How does a nanobody hold on to a surface crowded with charge? This site on a DUF5615 domain-containing protein from the Patescibacteria group is largely helical, with glutamates, arginines and lysine set among a few nonpolar side chains. Charged groups are comfortable in water, so a binder that covers them must compensate for the water it displaces. All structures and outcomes here come from comparing computationally predicted interfaces, not from measurement.

Target sequence: MIKFLADENIAFRVIETLREEKFNVLSIYEEKLSGLSDEKILRMAQRQKRIILTHDKDFGNLIHQPHQLHSGIILLRLKNQSPQNVINHLIPFLKKIKLDKIKNRLVVFQEGRIRII

Starting nanobody: DVQLVESGGGLVQPGGSLRLSCAASGFTDNTGTMGWFRQAPGKEREFIGTITLRHGFTWYAVSEKGRFTISRDNSKNTLYLQMNSLRPEDTAVYYCARRDYSNDKGGFNYWGQGTLVTVSS

Here is the predicted structure of the unmutated complex.
């Protein structure tokens, strides 16, 4: 099953909904890892084969570095960032997509479209 | 008047078991999440695990596997923490907590007073 690492800015309602849908979601906030740099978070997620779930566009910038490995990033850039709106876009996408289409990729959610880079 | 009250703490020998209870009152819906935390003397409060109230899905901290089980009695609005194979390092004040989704990004917004568990010979 797809595994995630949720950055400290991801609402717990989103995390808990994902967990109820049988996704394995590790929370940075719950594990008291909020003090780690973005590079350390990327490295930990890569080692654990977790897709990072975040609102922070700076994670997208880090994957342009030539030696930066990652297991995938879902970047939530919705205009309405409420937990319910995130759930309404993210859950249907995850139920349809195959892991091999998003593994090691940057997925950007914007209103009206989803880009896989 | 929302309230969480923990009970069941006490002195237990290493290797023993203990079941903590958390009675919840004053809550009007069955949404959100309840959890258990603990705080040992001189340390930061430590996450143990959660249970979602609507579907009963449990999630545990990475460090707490196999010895602790969270459960809930919906009919009595009571949360439980079953602790087995207790060790002296499990000595702490154990807290019950609840979050509702009124705070989109917040952690737990309701806390009990805690119950002391001492694991000692």
């Amino acid at each position: 099953m797809i595994k995630f690492l949720a950055d400290e800015n991801i609402a717990f309602r989103v995390i808990e909904t994902l967990r109820e849908e049988k996704f394995n979601v590790l929370s940075i906030y719950e594990e008291k890892l909020s003090g780690l740099s973005d590079e350390k978070i990327l490295r930990m997620a890569q080692r654990q084969k977790r897709i990072i779930l975040t609102h922070d566009k700076d994670f997208g910038n880090l994957i342009h570095q030539p030696h930066q490995l990652h297991s995938g990033i879902i970047l939530l850039r919705l205009k309405n960032q409420s937990p319910q709106n995130v759930i309404n876009h993210l859950i249907p996408f995850l139920k349809k997509i195959k892991l091999d289409k998003i593994k090691n990729r940057l997925v950007v959610f914007q209103e009206g479209r989803i880009r896989i880079i | 008047d929302v309230q969480l009250v923990e009970s069941g703490g006490g002195l237990v020998q290493p290797g023993g078991s203990l079941r903590l209870s958390c009675a919840a009152s004053g809550f009007t819906d069955n949404t959100g999440t309840m959890g258990w935390f603990r705080q040992a003397p001189g340390k930061e409060r430590e996450f143990i695990g959660t249970i979602t109230l609507r579907h009963g899905f449990t999630w545990y901290a990475v460090s707490e596997k196999g010895r602790f089980t969270i459960s809930r009695d919906n009919s009595k609005n009571t949360l439980y923490l079953q602790m087995n194979s207790l060790r002296p390092e499990d000595t702490a004040v154990y807290y019950c907590a609840r979050r509702d989704y009124s705070n989109d990004k917040g952690g737990f917004n309701y806390w009990g007073q805690g119950t002391l568990v001492t694991v000692s010979s």

Numbering runs sequentially along each chain, with no antibody scheme, and residues belong to the binder unless marked as the target's. The starting design meets the site through its three CDR loops and part of its framework. It serves as the first baseline, meaning the best design so far, from which each mutant is made and against which it is judged.

What happens with T31Y in CDR1, L53I in CDR2 and S102T in CDR3?

Result: Computed binding goes down sharply, and the baseline stays. The mutant has no reliable placement on the target. None of the original residues makes a steady target contact, so the contacts do not explain the loss.

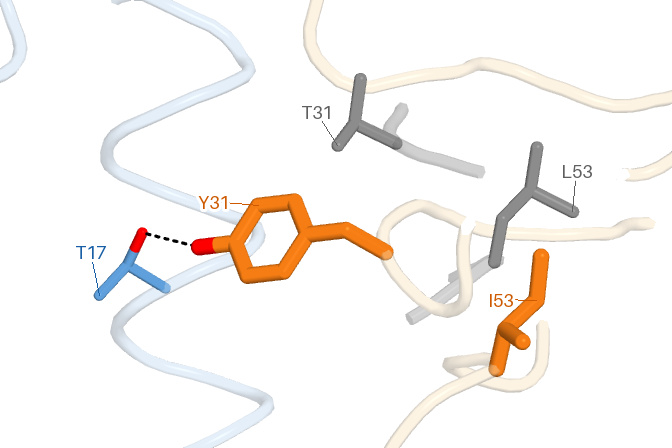
T31Y and L53I are shown near target T17, with old side chains in gray, new ones in orange and target residues in blue. Throughout, dashed lines are the polar contacts of just the one model drawn; the discussion ignores those that don't recur across predictions.

What does T33A do in CDR1?

Result: The modelled interface improves, and T33A joins the baseline. T33 hydrogen-bonds to target E16 and rests against it, whereas alanine only grazes it. Since R99 and Y101 already engage that glutamate, extra room may be worth more than another polar partner.

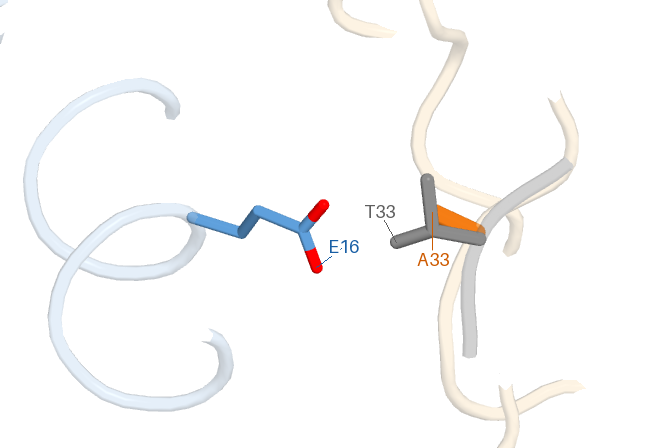
T33A is shown beside target E16.

How does H55S in CDR2 fare with R99I and Y101I in CDR3?

Result: Predicted affinity decreases greatly. In the baseline, H55 touches target E20, R99 lies against target F12 and forms salt bridges with target E16 and E30, and Y101 meets target R13 while hydrogen-bonding to target E16. Isoleucine can supply neither charge nor side-chain hydrogen bonds, which may be why no dependable complex emerges.

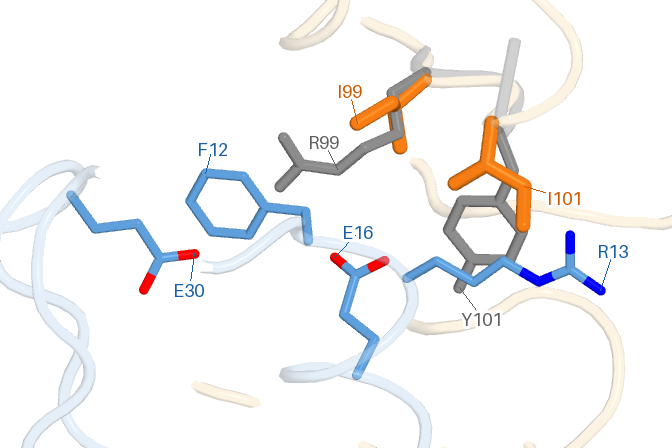
Y101I and R99I are laid onto the earlier pose, with target F12, R13, E16 and E30.

What follows from W59E in CDR2?

Result: The edit is predicted to be severely damaging, and the binding geometry becomes uncertain. W59 spreads its broad ring system over target R19, N24, V25 and L26. Glutamate probably forfeits that packing while bringing negative charge to an already acidic site.

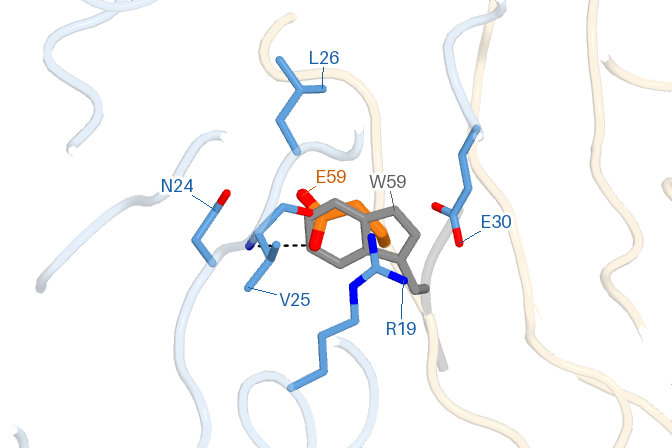
W59E is shown with target R19, N24, V25, L26 and E30.

What if CDR3 carries R99L and G107S?

Result: The modelled interface deteriorates badly, leaving no trustworthy pose. Leucine might still offer nonpolar contact to target F12, but cannot replace the arginine's salt bridges to target E16 and E30. G107, which skims target Y29, changes too, so the blame cannot be divided.

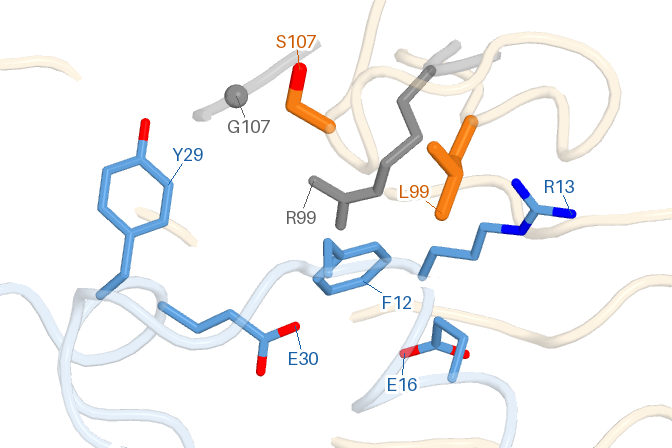
R99L and G107S appear among target F12, R13, E16, Y29 and E30.

How does T50S in CDR2 compare with the baseline?

Result: Computed binding goes down, so T50 stays. Threonine and serine both make only glancing contact with target E16, R19 and E30. The contacts offer no explanation, though the lost methyl group might support the binder's own packing.

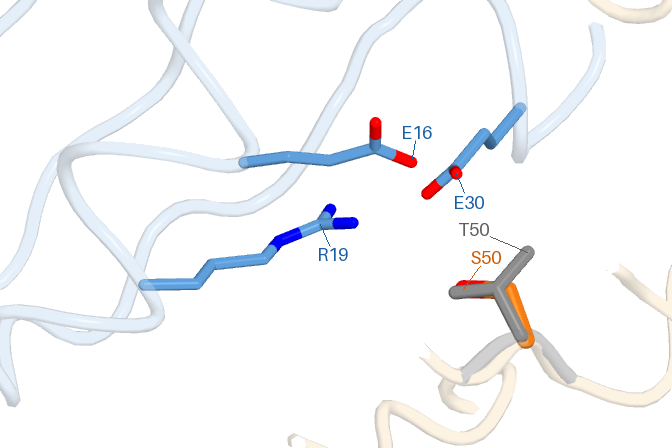
T50S is shown near target E16, R19 and E30.

What comes of T31Y in CDR1 with K105G and G107S in CDR3?

Result: Predicted affinity decreases steeply, and the mutant cannot be placed with confidence. T31 and K105 have no persistent target contact, and G107 only brushes target Y29. Adding and removing glycines could reshape CDR3, but the bulky tyrosine is also a possible cause.

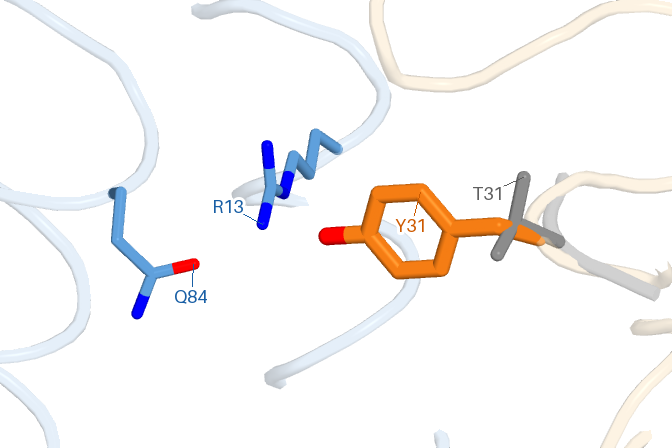
T31Y is laid onto the earlier pose, with target R13 and Q84.

What is the effect of F57R in CDR2?

Result: The modelled interface deteriorates. Like phenylalanine, arginine lies against target R19 and E20, but it also reaches target K22, bringing like charges together. That repulsion may outweigh the new backbone hydrogen bonds from R54 and H55 to target E20.

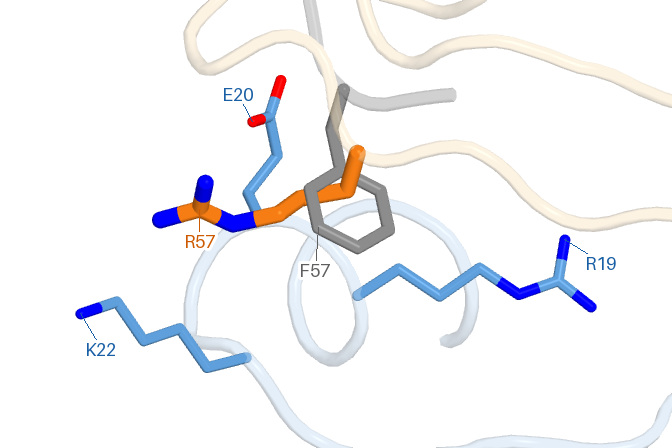
F57R is shown with target R19, E20 and K22.

How do Y101F, D104R and G106H act together in CDR3?

Result: Computed binding goes far down, with no clear binding arrangement. Phenylalanine lacks the hydroxyl that Y101 offers target E16. The other edits reverse a charge beside target P83 and add a ring where glycine scarcely reaches target F12. Any of these could contribute.

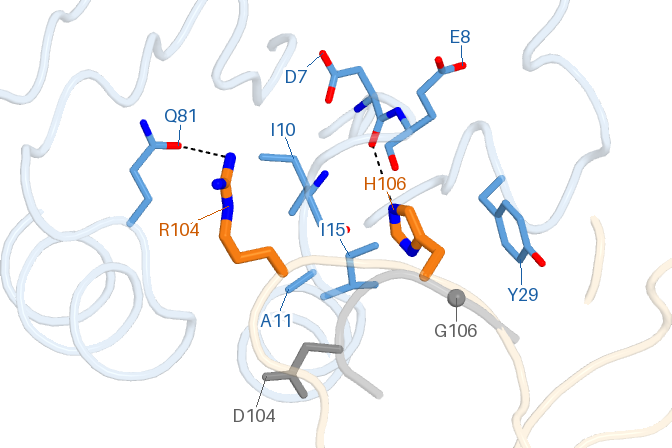
G106H and D104R appear with target D7, E8, I10, A11, I15, Y29 and Q81.

What about F57N in CDR2?

Result: This edit is predicted to be highly damaging, and the pose is unresolved. Asparagine may be a poor substitute for the ring's contact with target R19 and E20, although that need not hold for every smaller or polar side chain.

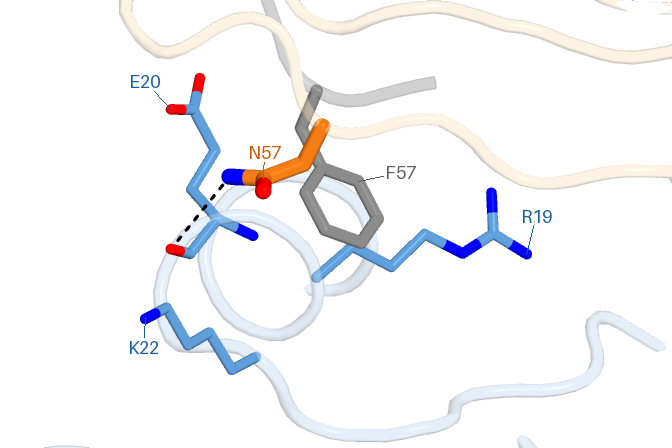
F57N is shown beside target R19, E20 and K22.

What does R99I do on its own in CDR3?

Result: Predicted affinity decreases drastically, and no convincing complex forms in the model. Replacing R99 is thus enough to cause a large loss. Arginine seems to suit this spot because it can lie along target F12 while its positive tip pairs with target E16 and E30.

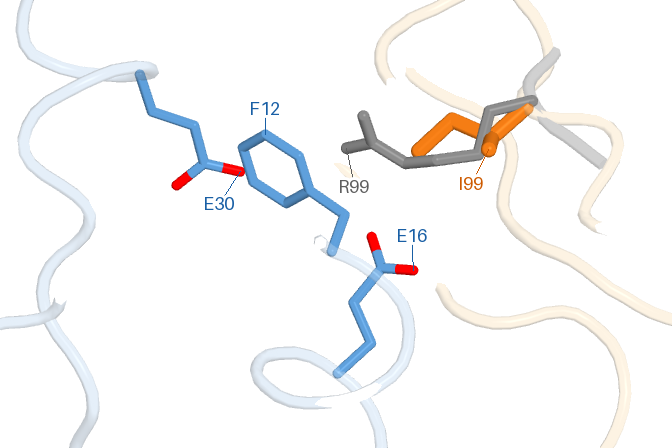
R99I is laid onto the earlier pose, with target F12, E16 and E30.

What happens when F57S in CDR2 accompanies D104M and G106M in CDR3?

Result: Computed binding goes up, and all three edits enter the baseline alongside T33A. S57 keeps contact with target E20 and trades packing against target R19 for a hydrogen bond to its backbone, while H55 gains a backbone hydrogen bond to target E20. M106 settles against target F12 and Y29, aromatic partners well suited to methionine, where glycine hardly reached the former. M104 loses the aspartate's steady contact with target P83. No single edit can be given the credit.

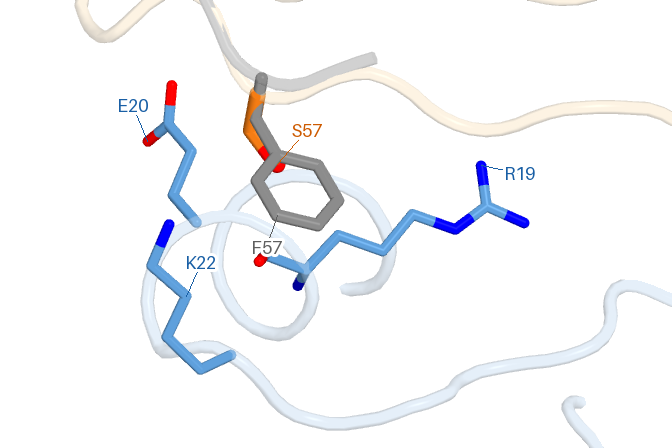
F57S is shown with target R19, E20 and K22.

How does this baseline respond to M106G in CDR3?

Result: The modelled interface deteriorates greatly, so M106 stays. Glycine keeps only faint contact with target F12 and Y29. Elsewhere, E44 and R45 lose their bonds to target K32, and S57 loses its bond to target R19. F37 and F47 now engage target L33, and E46 meets target S34. The loss may therefore reflect a shift of the whole binder in this background as much as the missing side chain.

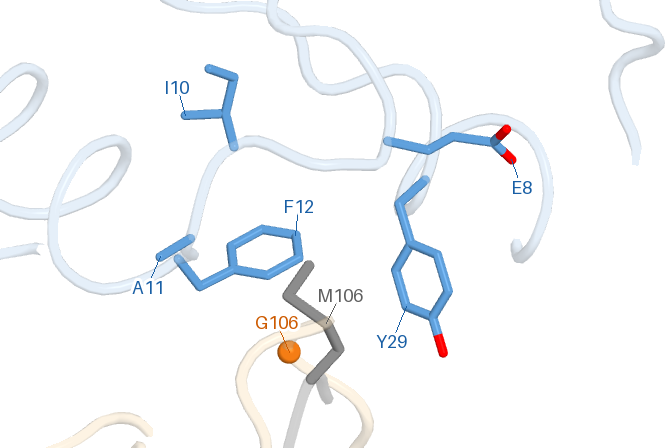
M106G is shown with target E8, I10, A11, F12 and Y29.

What do Y101F and G107D do in CDR3?

Result: The pair is predicted to be very damaging, with the binder's position left in doubt. Y101F keeps a ring for target R13 but removes the hydroxyl that bonds to target E16. G107D puts a charge where glycine lightly touches target F12 and Y29. Either could be responsible.

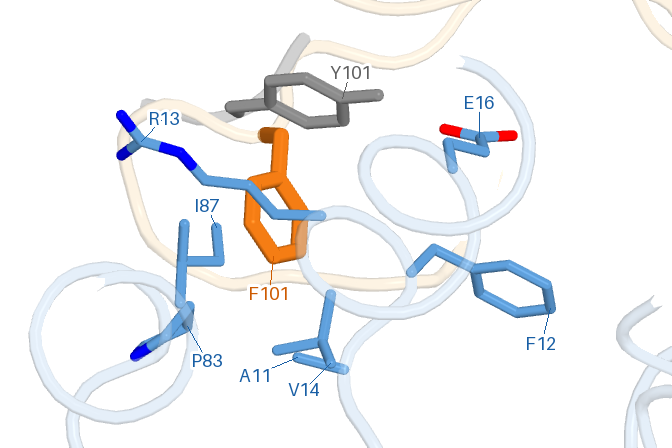
Y101F is laid onto the earlier pose, with target A11, F12, R13, V14, E16, P83 and I87.

How does A33L fare in CDR1?

Result: Computed binding goes down heavily, and no reliable pose is found. Alanine just reaches target E16, so leucine would probably crowd that carboxylate and its partners. The preference for alanine over both threonine and leucine suggests that space is tight.

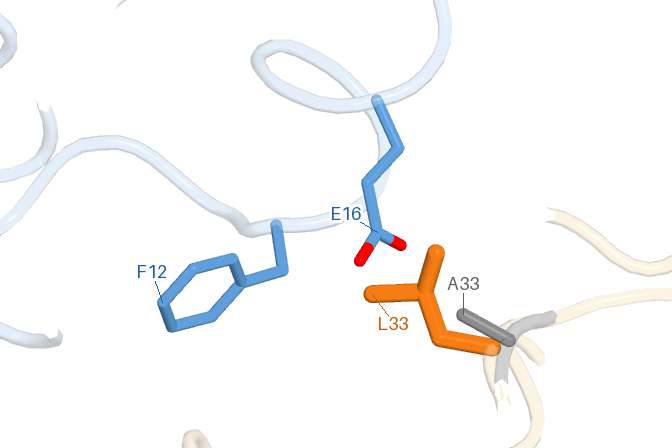
A33L is laid onto the earlier pose, beside target F12 and E16.

What follows from T52V in CDR2?

Result: Predicted affinity decreases sharply, and the complex becomes ill defined. T52 fits against target E16 and E20 and hydrogen-bonds to the latter. Valine has nearly the same shape, with a methyl in place of the hydroxyl, so losing that polar group is the likely cause.

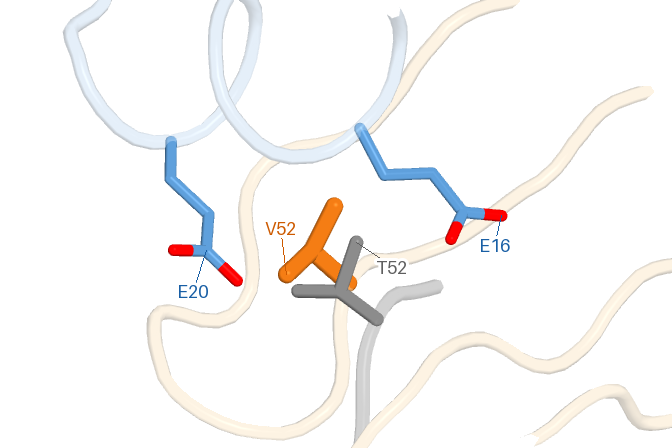
T52V is shown with target E16 and E20.

What if W59P in CDR2 is combined with R99G and M106G in CDR3?

Result: The modelled interface deteriorates severely, with no credible placement. The edits remove the tryptophan covering target R19 and N24 to L26, the arginine pairing with target E16 and E30, and the methionine against target F12 and Y29. Proline may also distort the backbone.

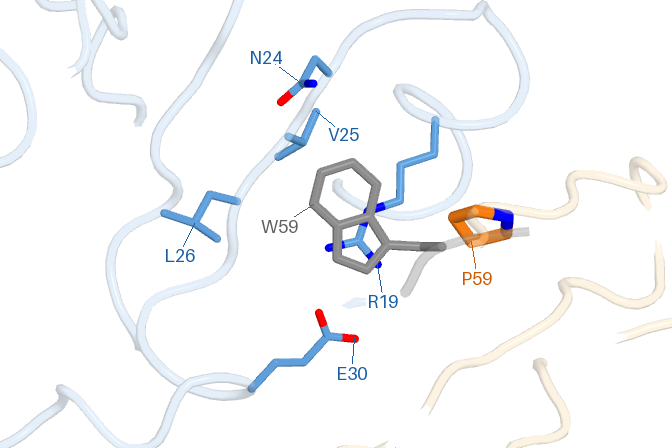
W59P is laid onto the earlier pose, with target R19, N24, V25, L26 and E30.

What comes of H55N and S57T in CDR2?

Result: The pair is predicted to be advantageous, and both edits join the baseline. N55 still touches target E20 but lacks the histidine's hydrogen bonds to it. T57 gives up the bond to the backbone of target R19 and nestles against target R19 and E20, while R54 gains contact with target E20. Closer packing may repay the lost bonds, though neither edit is tested alone.

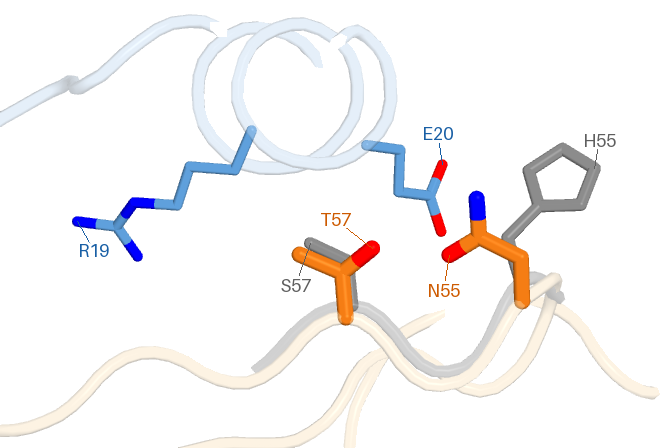
S57T and H55N are shown beside target R19 and E20.

What does M106G in CDR3 do with N55 and T57 in place?

Result: The edit is predicted to be tolerated, with computed binding about level, and the baseline keeps M106. Glycine again gives up the packing against target F12 and Y29, retaining just a trace of the former. The revised CDR2 may make the binder less dependent on that patch, but the local contacts do not explain the difference.

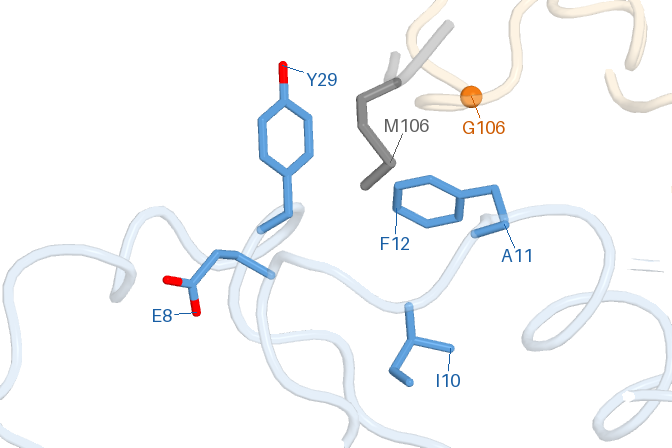
M106G appears among target E8, I10, A11, F12 and Y29.

Which design ranks highest overall? It is the mutant carrying T33A, H55N, F57T, D104M and G106M relative to the start. Its computed binding is far better than the start's, and its interface is confidently predicted. In this model, R54 also forms salt bridges with target E20 and E21, and M104 rests against target P83.

Final sequence: DVQLVESGGGLVQPGGSLRLSCAASGFTDNTGAMGWFRQAPGKEREFIGTITLRNGTTWYAVSEKGRFTISRDNSKNTLYLQMNSLRPEDTAVYYCARRDYSNMKMGFNYWGQGTLVTVSS

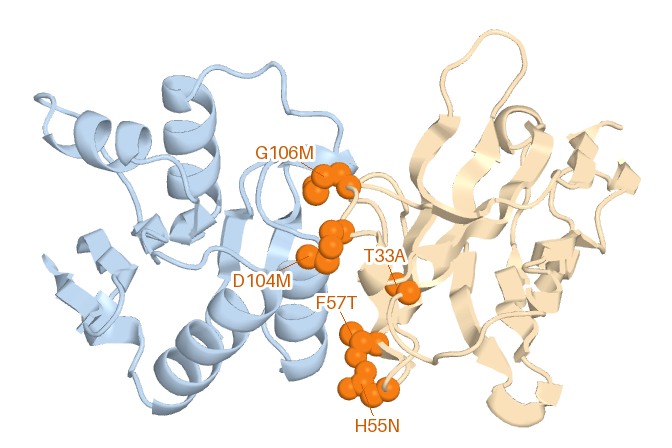
The whole final complex shows the target in pale blue and the binder in pale orange, with side chains that differ from the start as orange spheres.

What does this target want from a binder? The predictions favor charged or polar partners for its glutamates, flanked by broad packing. Single edits support arginine at 99 for target E16, E30 and F12, threonine at 52 for target E20, and tryptophan at 59 across target R19 and N24 to L26. Tyrosine at 101 appears to suit target R13 and E16, although it is only changed alongside other residues. The framework contacts go untested: E44 and R45 with target K32, F47 with target E30, and V62 with target E31.

Around this core, the models favor alanine at 33, threonine at 50, and N55 paired with T57. Position 57 follows no simple rule of size or polarity, since serine and threonine appear in improved combinations while arginine and asparagine each lower computed binding. Methionine at 106 covers target F12 and Y29, with a predicted value that depends on the CDR2 sequence.

The predictions argue against bulk at 33, nonpolar replacements at 52 or 99, and an acid at 59. Every mutant that replaces G107 also fares poorly, though always with other edits present.